# A nanobody on the loops of a pentapeptide repeat protein

The surface covered by this nanobody was a run of neighboring loops on a pentapeptide repeat protein from Synechococcus sp., where acidic side chains lay among hydrophobic and amide ones. All structures and binding effects described here were computed, and none has been checked by experiment.

Target sequence: MKEQHSWQSGTNPMNYSTEQTSVEELSKEIREHTGERVVLEGADLGEAKLSNTDLSNANLREADLGIADLTFANLREADLRGANLFGADLRGADLGGADLRGADLVGADLTFADLTFADLRGADLCLADVFGARNLTHEQLTEALLCNTVLPTGISLDPNRDCEG

Starting nanobody: QVQLQESGGGLVQSGGSLRLSCAASRNISELHQMGWYRQAPGNQRELVASITRGGNAQYVDSVKGRFTISRDIAENTVYLQMNSLNPEDTAVYYCKGTELLRRNYEEYWGKGTQVTVSS

Residues are numbered sequentially along each chain, not by an antibody scheme. Every edit was made in the binder, and each design was built on and compared with the best design so far.

## CDR3 at target D64

R103Y was favored by the calculation and was kept. The CDR3 arginine had formed a salt bridge with target D64, whereas tyrosine hydrogen-bonded to that aspartate and rested against it. A neutral donor with a broad ring apparently served better here than a positive charge.

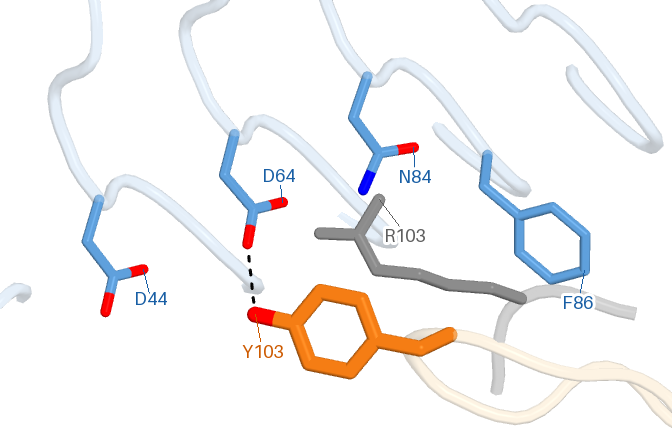
R103Y near target D44, D64, N84 and F86, with the old side chain gray, the new one orange and target residues blue. In every panel, a dashed line is a polar contact in that particular model; the text counts only contacts that most of the models share.

## CDR2 at target V150 and P159

Q58S was predicted to bind more weakly. The CDR2 glutamine had lain against target V150 and P159, and with serine the binder could not be placed reliably. Serine may have been too short to reach them.

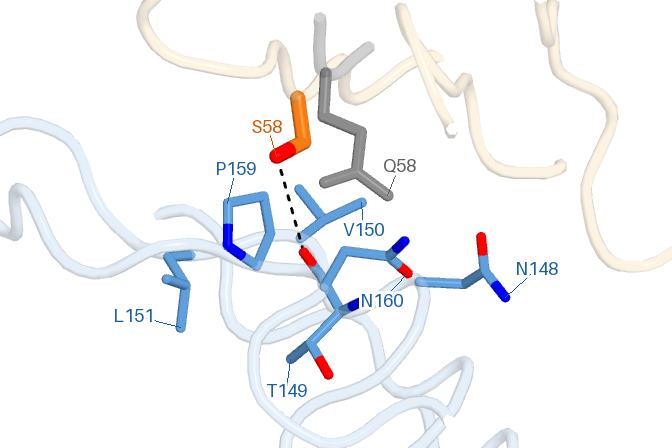
Q58S beside target V150, L151 and P159.

The pair Q58N and Y105F was strongly disfavored by the calculation, again with an uncertain binding position. Asparagine shortened the side chain facing target V150 and P159, while phenylalanine removed the hydroxyl from a CDR3 ring that had covered target F86 and L127. Insufficient reach would fit both replacements at 58, though Y105F may have contributed.

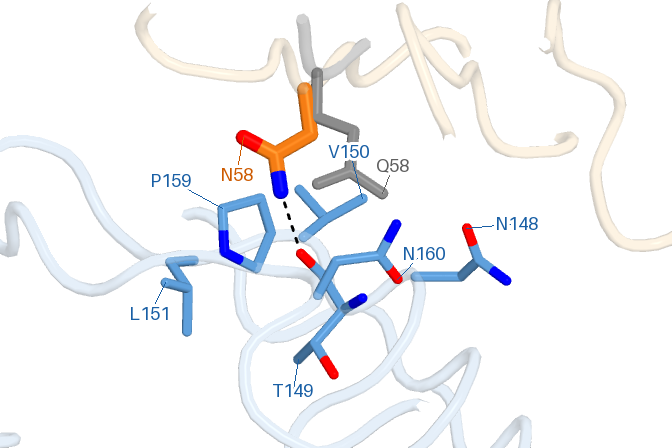
Q58N beside target N148, V150 and P159.

## CDR1 at target L127 and N148

Q33M was predicted to bind more tightly and was carried forward. The CDR1 glutamine had hydrogen-bonded to the backbone of target N148; methionine instead fitted against target L127 and N148, as suits a flexible, nonpolar chain. Binder S50 and Q58 also gained hydrogen bonds to N148, so the benefit may have been partly indirect.

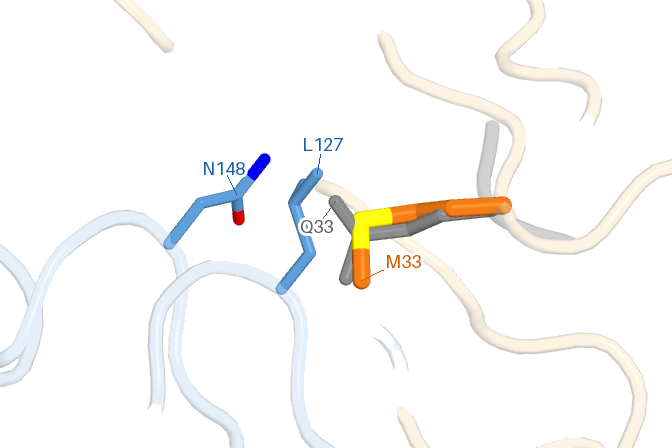
Q33M with target L127 and N148.

Together, M33R and Y103R were predicted to be very damaging. No dependable complex emerged after the loss of the methionine at target L127 and the tyrosine at D64. R103 had been accommodated in the starting design, which cast suspicion on a new charge beside the target's leucine, although M33R was not tested alone.

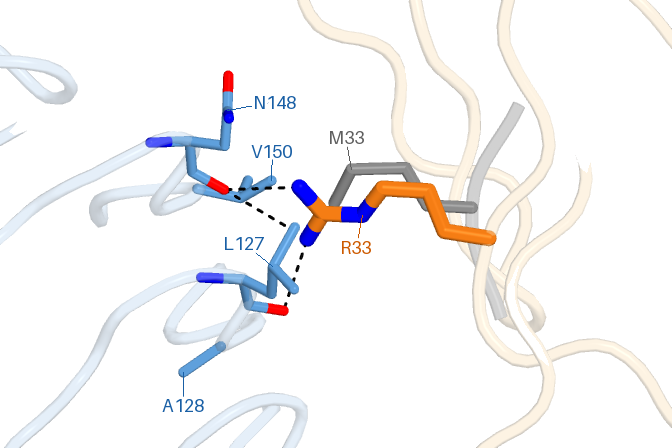
M33R near target L127, A128 and N148.

M33F with Y105K was likewise heavily disfavored, and the model found no convincing arrangement. A rigid ring replaced the pliable methionine, and a charged chain replaced the tyrosine lying on target F86, V106 and L127. Either could have disturbed this hydrophobic patch.

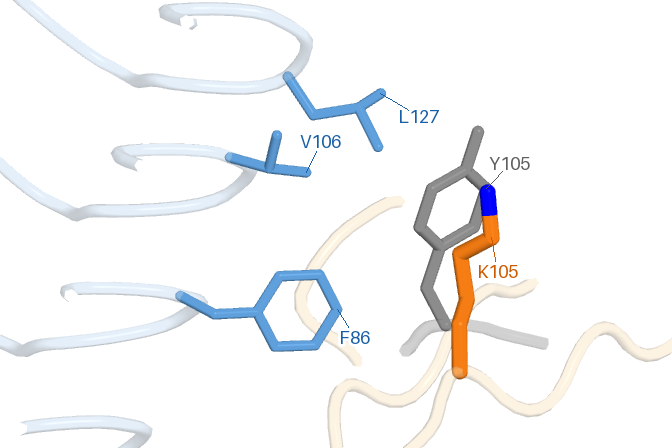
Y105K facing target F86, V106 and L127.

## CDR2 along the target's aspartates

A design carrying T52R and L100K was predicted to bind far more weakly, with its placement unresolved. T52 in CDR2 had hydrogen-bonded to target D129, and L100 in CDR3 had covered target F86 and G107. Arginine may have been too bulky for the first site, or lysine too polar for the second.

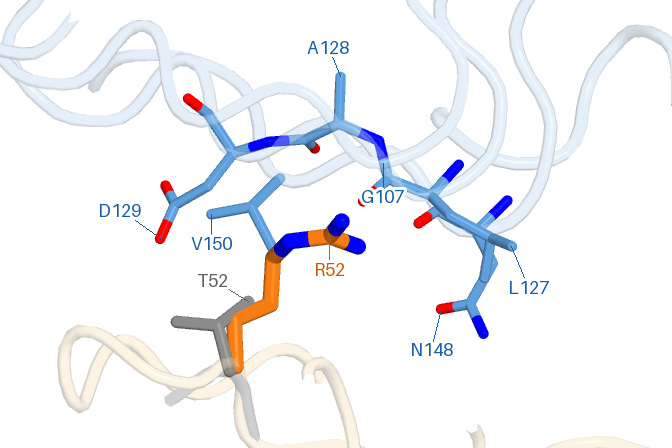
T52R near target D129, N148 and V150, with the variant laid onto the earlier design's pose.

On its own, G54R was strongly disfavored by the calculation. The CDR2 glycine had made no lasting contact with the target, and the arginine variant had no reliable binding position from which to read a cause.

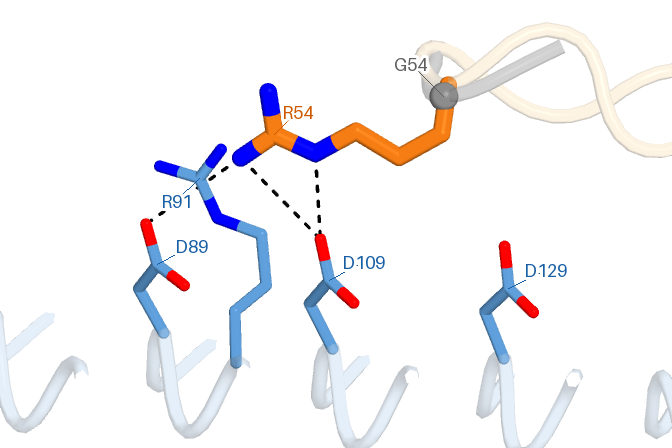
G54R near target D89, R91 and D109.

G54R combined with N104Q was predicted to be advantageous, and both edits were kept. R54 now formed salt bridges with target D89 and D109, while also lying against the like-charged R91. In CDR3, Q104 only grazed target F86, as the asparagine had. Charge pairing plausibly helped, but the contacts did not explain why arginine was favored only alongside N104Q.

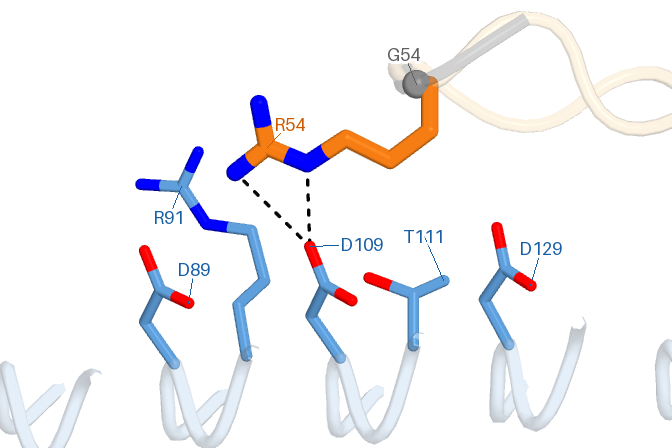
G54R among target D89, R91, D109 and T111.

## The surface around target N148 and V150

The calculation favored S50L with R53K, and both CDR2 edits were retained. Serine's hydrogen bond to target N148 gave way to leucine packing against N148 and V150, while neither residue at 53 held a steady contact. Framework Y37 gained a hydrogen bond to N148, framework L47 met target N160, and T52 met V150; binder M33 lost its packing on N148, and Q58 its hydrogen bond there. Better nonpolar filling was a plausible cause, though leucine's share was not isolated.

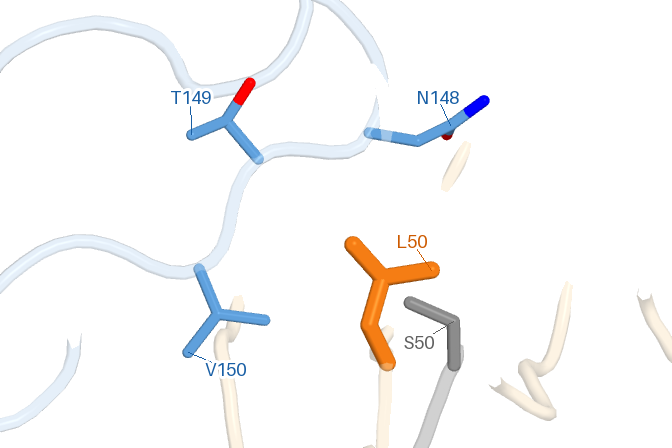
S50L beside target N148, T149 and V150.

L50V with Y105M was predicted to bind much more weakly. The shorter valine scarcely reached target N148 and V150, and methionine kept target L127 but lost the tyrosine's contacts with F86 and V106. Binder L47, Q58 and T98 lost contacts too. Hydrophobic character without the matching size and shape seemed insufficient.

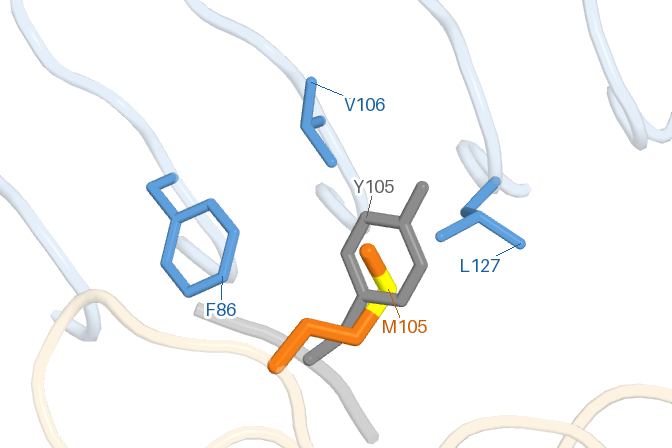
Y105M facing target F86, V106 and L127.

Pairing N56I with R102T was predicted to be severely damaging. In CDR2, isoleucine still touched target F131 but could not supply asparagine's hydrogen bond to D129. In CDR3, threonine gave up arginine's salt bridges with target D44, E47 and D64, and merely brushed I67. Binder T52 also lost its hydrogen bond to D129, and R54 its bridge to D89. Depriving these carboxylates of partners probably accounted for the decline.

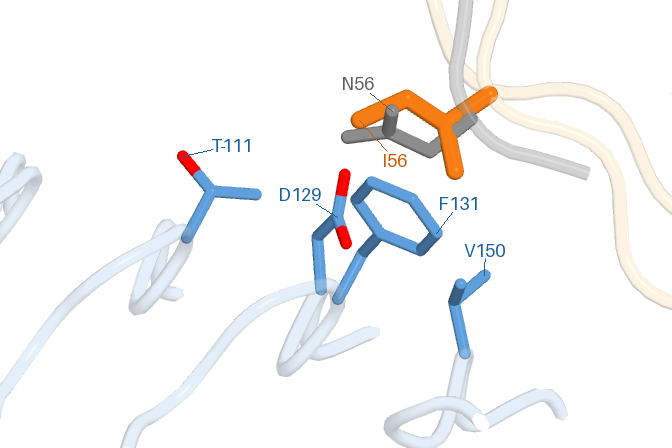
N56I near target T111, D129 and F131.

The reversion M33Q was predicted to be tolerated, with essentially no change, and methionine stayed. Glutamine traded packing on target L127 for its former hydrogen bond to the N148 backbone. Methionine's earlier advantage thus seemed to depend on its surroundings, which now included binder L50.

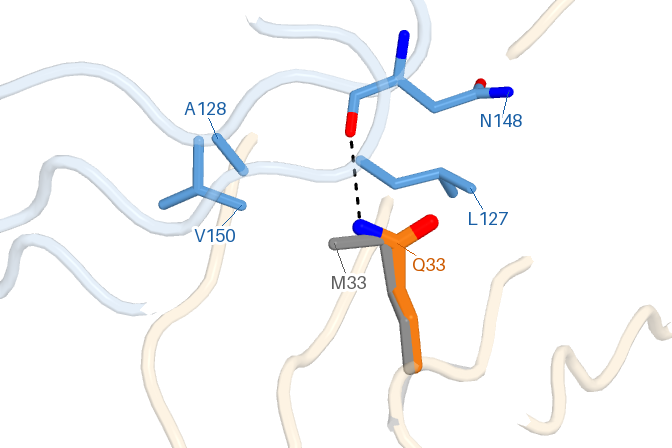
M33Q between target L127 and N148.

## CDR3 over target F86

A57E with L100I was also predicted to be tolerated, but brought no gain and was not kept. CDR2 position 57 only skimmed target V150 with either side chain, and isoleucine covered target F86 and G107 as leucine had. The similar nonpolar bulk appeared to do the same job.

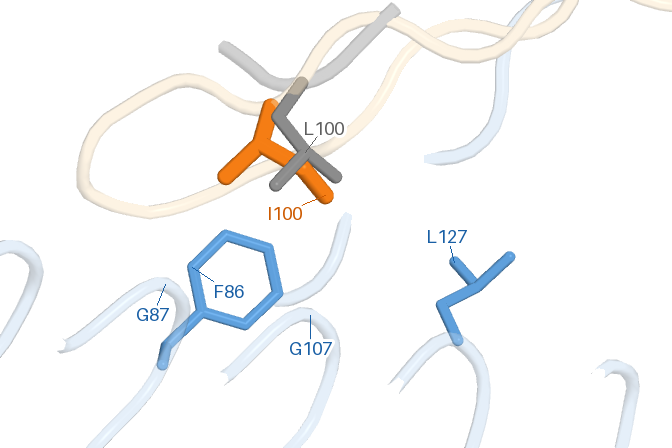
L100I against target F86 and G107.

L100P with L101I was sharply disfavored by the calculation. Proline lost the contact with target F86 and G107, and position 101 lost its light touch on I67 and F86. Binder Y103 no longer hydrogen-bonded to D64, and new packing by H32, M33 and Y103 did not compensate. Proline's constrained backbone may have reshaped CDR3.

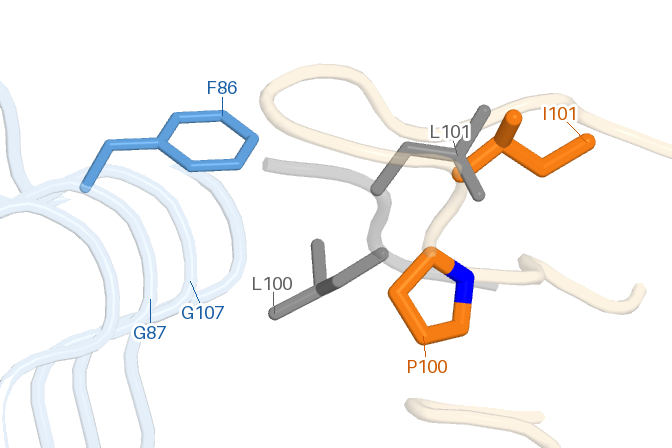
L100P and L101I near target F86, G87 and G107.

For Y59L with L101V, the prediction was much weaker binding. Y59 in CDR2 had only grazed target P159, and L101 target I67 and F86; neither replacement kept a steady contact. The binder shifted, and its Y105 left F86. Such marginal contacts hardly explained so large a decline, so these residues may have supported the loops' shapes.

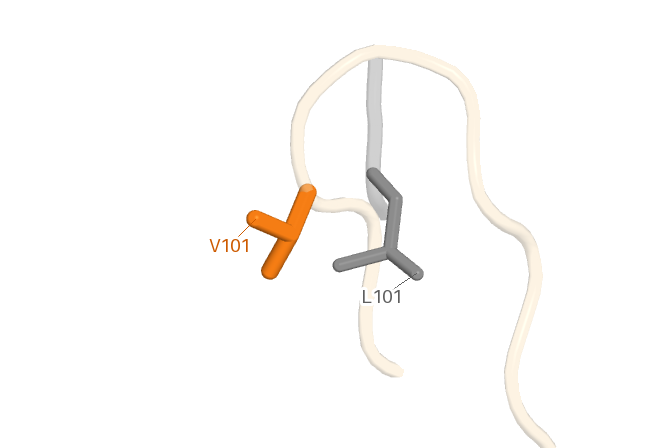
L101V with the old binder laid onto the new pose and no target residue close enough to be drawn.

## What the target asks of a binder

The best design overall carried Q33M, S50L, R53K, G54R, R103Y and N104Q. It was strongly favored over the start by the calculation, and its interface was modelled with confidence.

Final nanobody: QVQLQESGGGLVQSGGSLRLSCAASRNISELHMMGWYRQAPGNQRELVALITKRGNAQYVDSVKGRFTISRDIAENTVYLQMNSLNPEDTAVYYCKGTELLRYQYEEYWGKGTQVTVSS

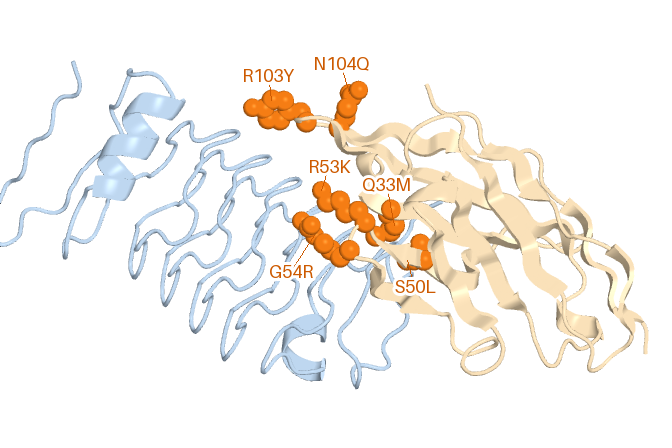
The whole final complex, with the target pale blue, the binder pale orange and side chains that differ from the start as orange spheres.

The predictions favored matching nonpolar shapes on the target's hydrophobic patches: binder tyrosine at 105 over F86, V106 and L127, leucine or isoleucine at 100 over F86 and G107, and leucine at 50 beside N148 and V150. Position 58 suited glutamine's reach toward target V150 and P159, while 33 accepted methionine or glutamine. Binder H32 and Y37, never edited, hydrogen-bonded to the target's L127 backbone and N148, respectively.

At the target's acidic sites, the favored designs supplied charges or hydrogen-bond donors: binder R102 for D44, E47 and D64, Y103 for D64, and T52 and N56 for D129. R54 paired with target D89 and D109, but was favored only with Q104.

The predictions argued against shortening 50 or 58, putting charge or proline on the hydrophobic patch, removing the carboxylates' partners, and treating lightly touching residues such as binder Y59 and L101 as free to change. Most of these cautions came from paired edits, so they apply more firmly to the combinations than to any single residue.